# A helical minibinder against ribonuclease H

A phenylalanine on a β-strand, with a histidine close by, marks this site on ribonuclease H from Bacillales, an enzyme that cleaves the RNA of RNA–DNA hybrids.

Target sequence: MLEIYIDGATLGENGKSAASFIAKNKHVCIEGYTYIGEASNHEAEFHALLFALTTLKDNYQSEILSIRSDSQIVVDTVEKAYTKNSTFLKYYDAIKELMGYFPHVFIKWIPDKENKRADALARKGLLTETTVIQSCS

Starting binder, 65 residues: QSSSERRRARRRRRRILEENLEKAQALLARVLAKAARGEADDGDREIFDEFYEQIGGIKKNLGEL

In silico complex, binder last:
Amino acid sequence: MLEIYIDGATLGENGKSAASFIAKNKHVCIEGYTYIGEASNHEAEFHALLFALTTLKDNYQSEILSIRSDSQIVVDTVEKAYTKNSTFLKYYDAIKELMGYFPHVFIKWIPDKENKRADALARKGLLTETTVIQSCS
Amino acid sequence: QSSSERRRARRRRRRILEENLEKAQALLARVLAKAARGEADDGDREIFDEFYEQIGGIKKNLGEL
Repeated sequence: MLEIYIDGATLGENGKSAASFIAKNKHVCIEGYTYIGEASNHEAEFHALLFALTTLKDNYQSEILSIRSDSQIVVDTVEKAYTKNSTFLKYYDAIKELMGYFPHVFIKWIPDKENKRADALARKGLLTETTVIQSCS
Repeated sequence: QSSSERRRARRRRRRILEENLEKAQALLARVLAKAARGEADDGDREIFDEFYEQIGGIKKNLGEL
């Protein structure tokens, strides 16, 4: 099982955005951030989940994933398998397809105070406007 | 949205939740079988807790449809 923390960051409400993840267990720690251009803060949170799943499917597709997000909209959408928002539904459809690469995927909500490292990585994506995936420092 | 669109969305949502429940229950059963053979470790116990919580949540969401 991998524990995964995800976060998005956006300048203002619909400005420059980035996404991040941290994936870890007893043997592995991998982290990343990616610049995603202009998006809403909610879209950045969905993109963080897409980024984590896309990155992990190549080498970690045998792992059960336990995902933590401070975005109630992302957690609710995935847990309920539904959203009324047509933009978020498009993100969910892509997420559902990617989740199929793994034996199983959990998601749960955490307070933003428990997600500070993922927040810092997402902000680094805003600052650098790049994509980086690396072993945890 | 029309009533037929709401019914289609509910059926799709139910299928997804039922698939997730079936997968979670099957994986939990494998952990329990491993434990019955005396082969479970601390990682298996942690996975059991995650599956147990998720199964409860999925059943709640199915009950609300």

That pair, target Phe106 and His104, mainly faces the binder's second helix, as does target Met1. The first helix lies against the target's Lys80–Tyr82 stretch and its helical residues Asp93 and Lys96. All structures and binding effects described here are predicted, not measured. Each design makes substitutions in the incumbent, the best binder so far.

## Contacts along both helices

The first design changes Arg13 to Phe. The arginine hydrogen-bonds to the backbone of target Lys80 and rests against that residue, Ala81 and Tyr82. With this substitution, predicted affinity falls. No reliable pose emerges, but a phenyl ring cannot donate that hydrogen bond, which may explain the loss.

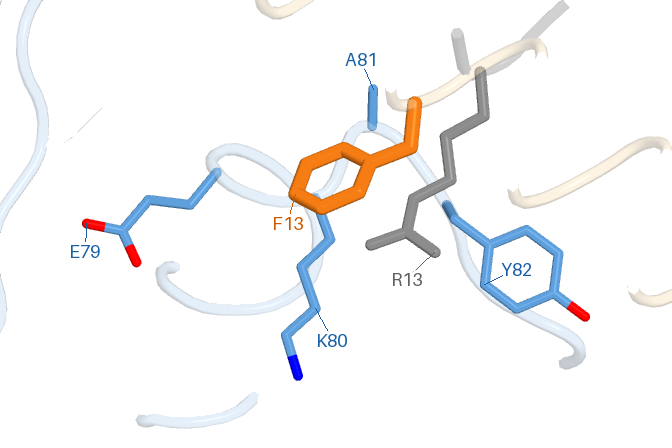
Arg13 to Phe beside target Lys80, Ala81 and Tyr82, with the old side chain gray, the new one orange and target residues blue. Each close-up shows one of several predicted models, with close polar atoms joined by dashes; only those that persist from model to model count as bonds in the text.

Ala24 to Gln replaces a methyl group that just grazes target His104. The prediction is that it makes the binder bind worse. The complex cannot be modelled with confidence; perhaps there is little room for a longer side chain.

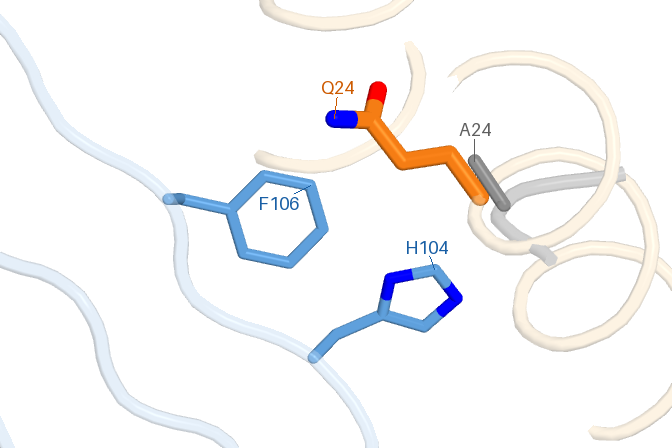
Ala24 to Gln near target His104 and Phe106.

Glu50 to Leu replaces a carboxylate that hydrogen-bonds to target Ser66 and forms salt bridges with target Arg68 and Lys108, on a side chain lying against target Met1 and Phe106. Computed affinity increases greatly, and this design becomes the incumbent. Leucine keeps the packing and gives up the polar contacts, while binder Ile47 loses target Met1 and binder Phe51 loses target Ile64. Probably, burying a charge on this greasy patch costs more than the salt bridges repay, and leucine has a suitable shape.

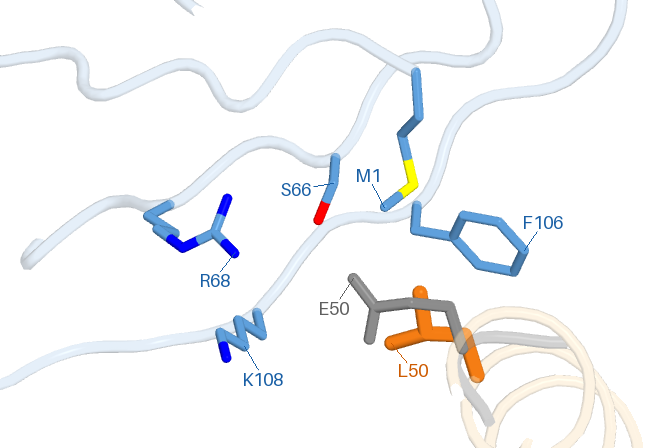
Glu50 to Leu among target Met1, Ser66, Arg68, Phe106 and Lys108.

With Leu50 in place, Arg12 to Asn changes the salt-bridge partner of target Asp93. The predicted effect on binding is a large reduction. The pose is uncertain, but asparagine, neutral and much shorter, presumably cannot stand in for the ion pair.

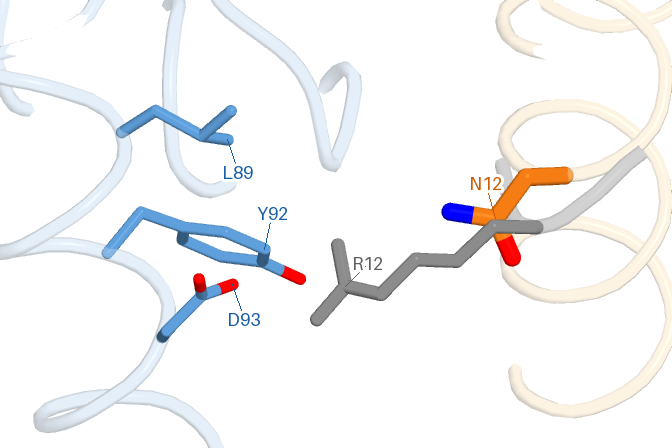
Arg12 to Asn near target Leu89, Tyr92 and Asp93.

Glu46 to Asp shortens a side chain that leans on target Met1, close to the like charge of target Glu3. Modelling indicates impaired binding. Aspartate makes no lasting target contact, suggesting that, in this background, glutamate's reach to the methionine is useful.

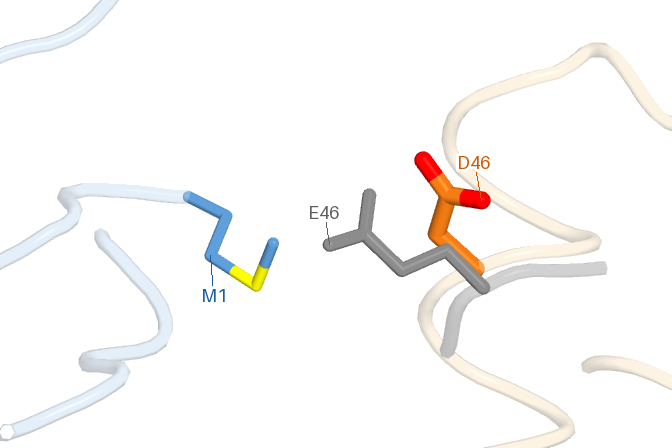
Glu46 to Asp beside target Met1.

## Along the first helix

Glu19 to Gln neutralizes a residue with no persistent target contact. Predicted binding trails the incumbent's by a wide margin. Glutamine makes no such contact either, so the contacts leave this result unexplained.

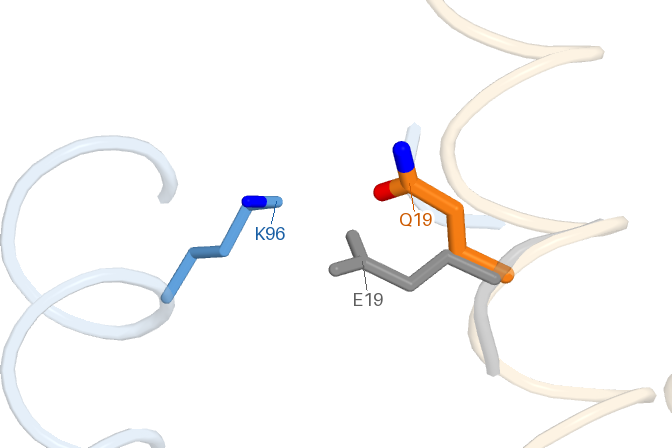
Glu19 to Gln, with target Lys96.

Ala24 to Met puts a long, flexible, nonpolar chain where alanine brushes target His104. Modelled affinity drops sharply, and no dependable pose is found. Since polar glutamine also loses here, size seems a likelier cause than polarity.

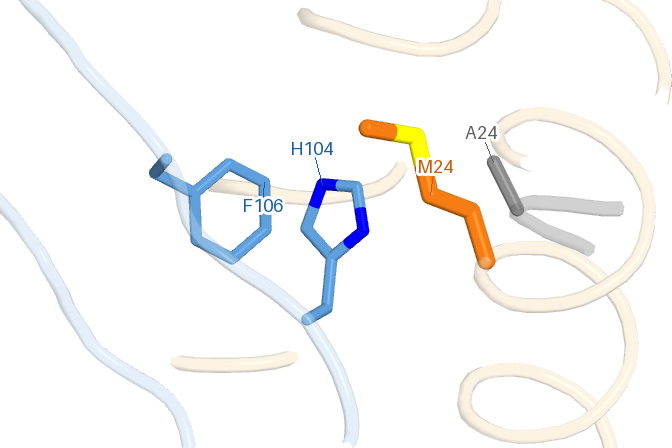
Ala24 to Met near target His104 and Phe106.

Ile16 to Phe exchanges a branched side chain, seated against target Ala81 and Lys96, for a ring. This design is expected to bind far worse. Its placement is unresolved, though the ring may simply not fit the space that isoleucine fills.

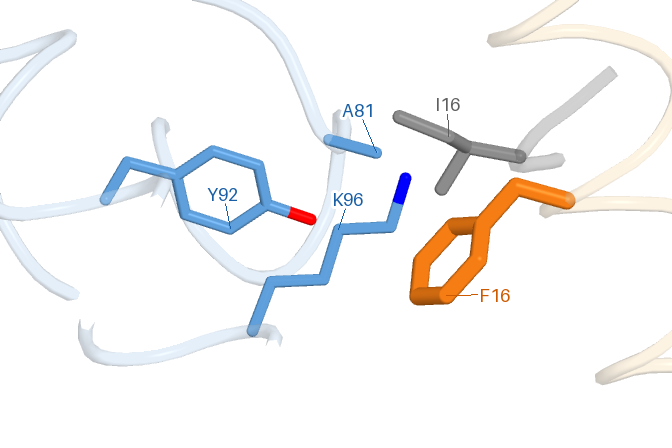
Ile16 to Phe among target Ala81, Tyr92 and Lys96.

Leu17 to Phe enlarges the next residue, which in the incumbent touches target Ala81. Computed affinity is greatly decreased. Yet the ring contacts target Lys80 as well as Ala81, and binder Asn61 gains a hydrogen bond to that lysine. These added contacts do not account for the loss.

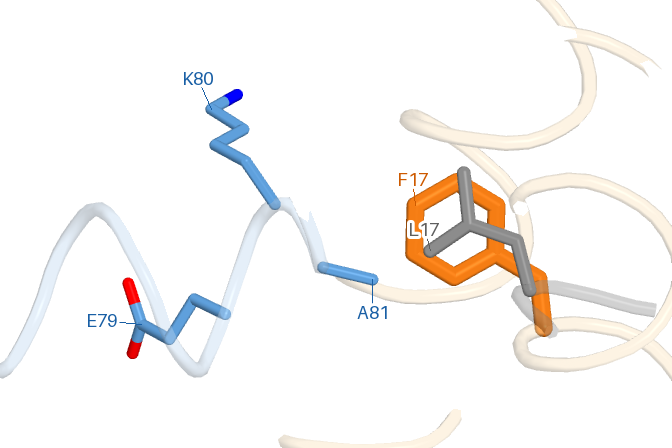
Leu17 to Phe beside target Glu79, Lys80 and Ala81.

## Around target Glu79, Lys80 and Ala81

One design combines Ala24 to Glu with Asn61 to Arg. The alanine skims target His104, while the asparagine hydrogen-bonds to the backbone of target Glu79 and lies against target Lys80. The predicted effect is a large reduction in binding, with no trustworthy pose. Crowding at position 24 would fit the earlier designs, but the two substitutions cannot be separated.

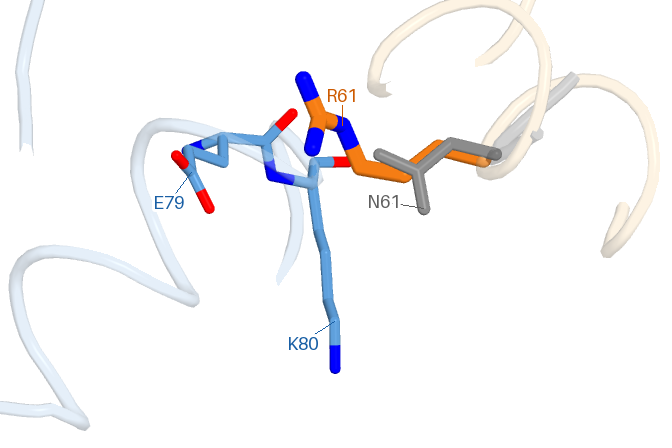
Asn61 to Arg near target Glu79 and Lys80, with the variant laid onto the earlier design's pose.

Another pairs Arg13 to Met with Asn61 to Gln. In the incumbent, the arginine bonds to the target's Lys80 backbone and touches its Tyr82, and the asparagine bonds to its Glu79 backbone. Modelling gives severely impaired binding and an uncertain complex. Methionine's side chain cannot donate a hydrogen bond, and glutamine may overreach; either could be responsible.

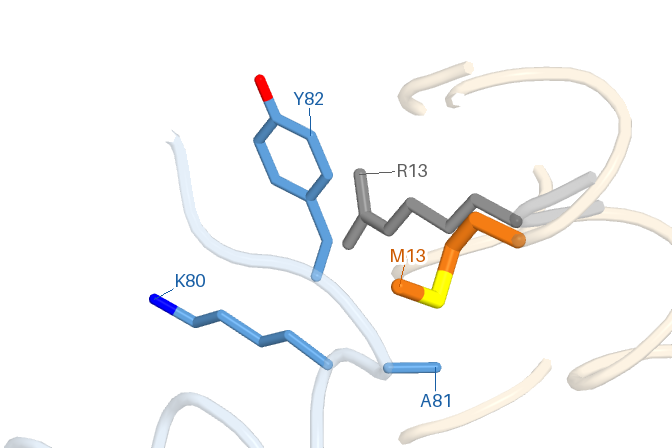
Arg13 to Met near target Lys80, Ala81 and Tyr82, with the variant laid onto the earlier design's pose.

Ile16 to Leu merely moves the branch point of the side chain against target Ala81 and Lys96. Predicted binding falls far behind the incumbent's, and the binder cannot be placed reliably. With phenylalanine also disfavored, this position appears to need isoleucine's shape as well as its hydrophobicity.

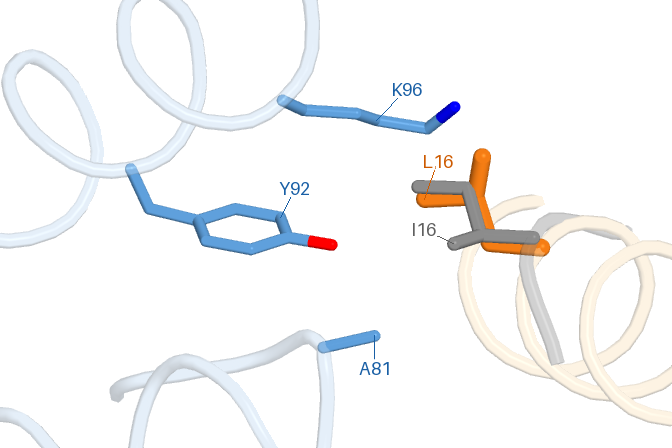
Ile16 to Leu among target Ala81, Tyr92 and Lys96.

## The target's strands and amino terminus

Leu50 to Ile makes the reverse exchange, on target Met1 and Phe106. Computed affinity falls steeply. Isoleucine still touches both, but binder Gln54 loses its hydrogen bond to the backbone of target Val105. Branching close to the main chain may shift how the helix sits, disturbing a contact one turn away.

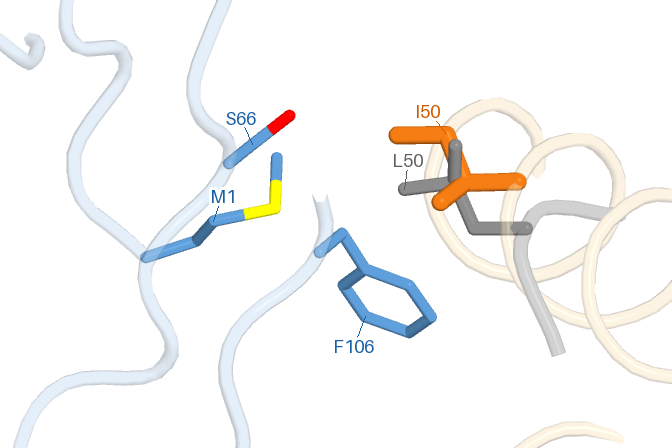
Leu50 to Ile among target Met1, Ser66 and Phe106.

Ala24 to Leu brings a branched hydrophobe to the glancing contact with target His104. The prediction is much worse binding. Again there is no credible pose, consistent with a gap too narrow for larger side chains.

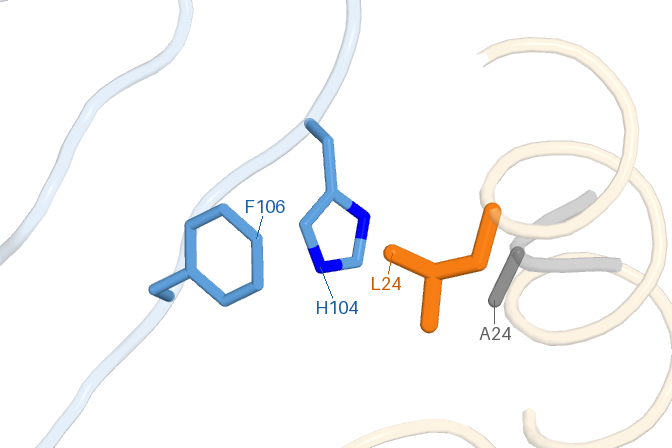
Ala24 to Leu near target His104 and Phe106.

Gly43 to Glu adds a side chain where the second helix has no stable target contact. Predicted affinity increases, and Glu43 is carried forward. It touches target Met1 only lightly, but binder Ile47 regains its packing on that methionine. Replacing flexible glycine probably steadies the helix, and the added contacts may contribute.

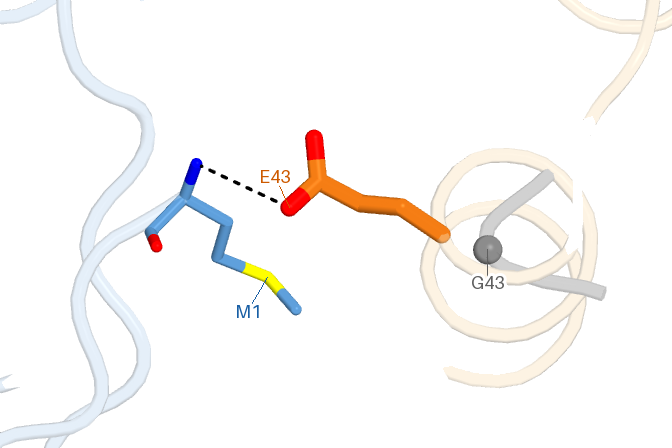
Gly43 to Glu beside target Met1.

## The target loop and the binder's second helix

Leu17 to Tyr offers a ring with a hydroxyl where leucine meets target Ala81. Judged against the new incumbent, the modelled effect is reduced binding. Tyrosine lies against target Lys80 and hydrogen-bonds to its backbone, but binder Arg13 loses its own bond there. Binder Arg12 also loses its salt bridge to target Asp93, and binder Ile16 its packing on target Lys96. Taken with the phenylalanine result, this suggests that a ring here hinders the seating of the first helix.

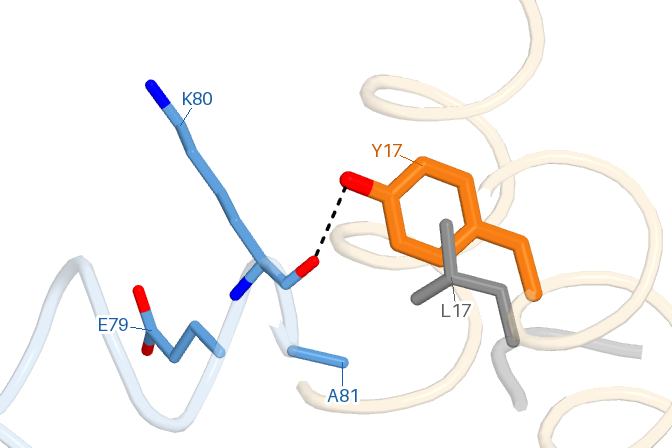
Leu17 to Tyr beside target Glu79, Lys80 and Ala81.

Phe48 to Glu swaps an aromatic residue with no sustained target contact for an acid. Modelling indicates improved binding, and this design becomes the incumbent. Glutamate also stays clear of the target, so the contacts offer no explanation; an effect on the binder's own fold or charge is possible.

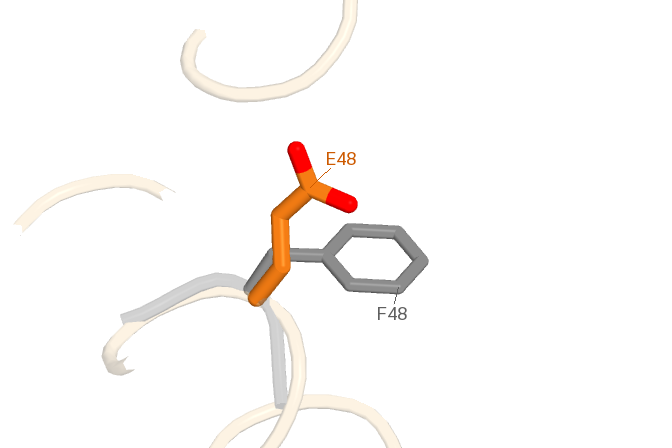
Phe48 to Glu, with no target residue close enough to be drawn.

Arg13 to Gln comes together with Phe51 to Leu. The arginine holds the target's Lys80 backbone and touches its Tyr82; the phenylalanine covers target His104 and Phe106. Predicted binding surpasses the incumbent's, and both substitutions are kept. Each new residue preserves its predecessor's contacts. Binder Ala9 now reaches target Tyr82 and binder Leu17 reaches target Lys80, while binder Gln54 stops packing against target His104. Smaller side chains may let the helices settle closer, but neither substitution can be credited alone.

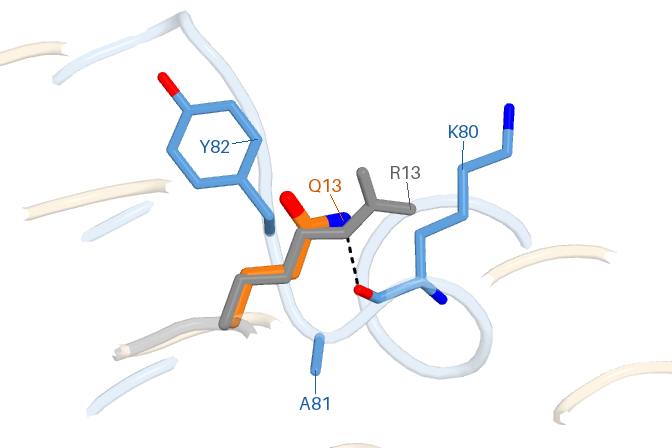
Arg13 to Gln beside target Lys80, Ala81 and Tyr82.

Glu46 to Asp returns in this background, where the glutamate still rests on target Met1 near target Glu3. Predicted affinity holds about steady, so the incumbent stays. Aspartate only brushes the methionine. Binder Glu43 and Ile47 now also contact it, which may be why the shortening matters less than before.

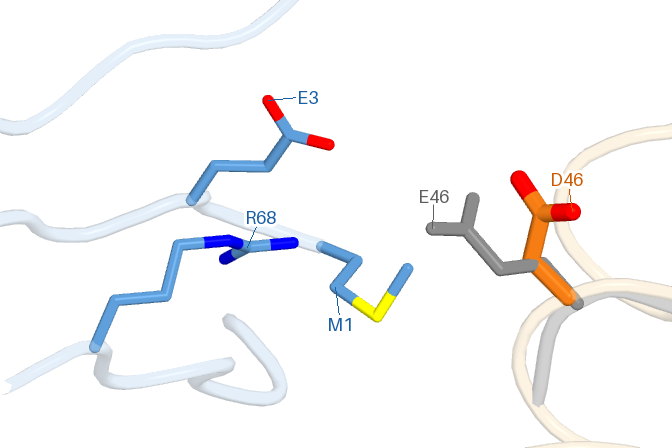
Glu46 to Asp among target Met1, Glu3 and Arg68.

## The whole interface

The best design carries Arg13 to Gln, Gly43 to Glu, Phe48 to Glu, Glu50 to Leu and Phe51 to Leu. It is predicted to bind far better than the start, with a confidently modelled interface.

Its sequence: QSSSERRRARRRQRRILEENLEKAQALLARVLAKAARGEADDEDREIEDLLYEQIGGIKKNLGEL

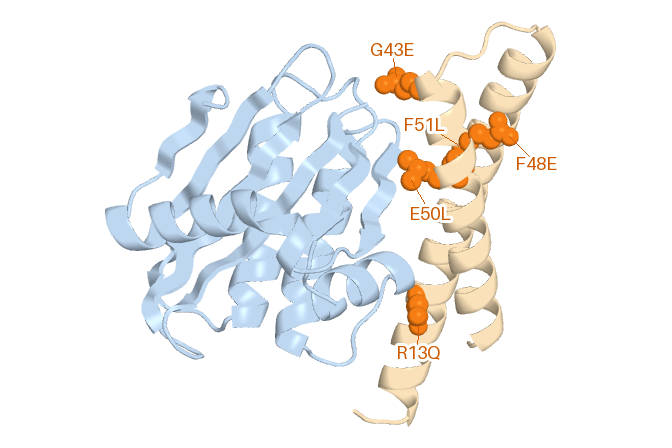
The final complex, with the target pale blue, the binder pale orange and side chains that differ from the start as orange spheres.

On the second helix, the predictions favor an aliphatic cover for target Met1, Phe106 and His104, supplied by binder Ile47, Leu50 and Leu51 and joined by Leu27 from the first helix. Position 50 strongly prefers leucine to glutamate or isoleucine. Around this patch, binder Glu43 and Glu46 engage target Met1, binder Gln54 hydrogen-bonds to the target's His104 and Val105 backbone, and binder Asn61 to its Glu79 backbone.

On the first helix, they favor Arg12 opposite target Asp93, Ile16 and Leu17 against target Ala81, and apparently a hydrogen-bond donor at position 13 for the target's Lys80 backbone. They disfavor rings at binder positions 13, 16 and 17, leucine at 16, and every enlargement of Ala24 tried. Residues outside the contact surface matter too: glutamate is favored at binder positions 19 and 48, although neither steadily touches the target.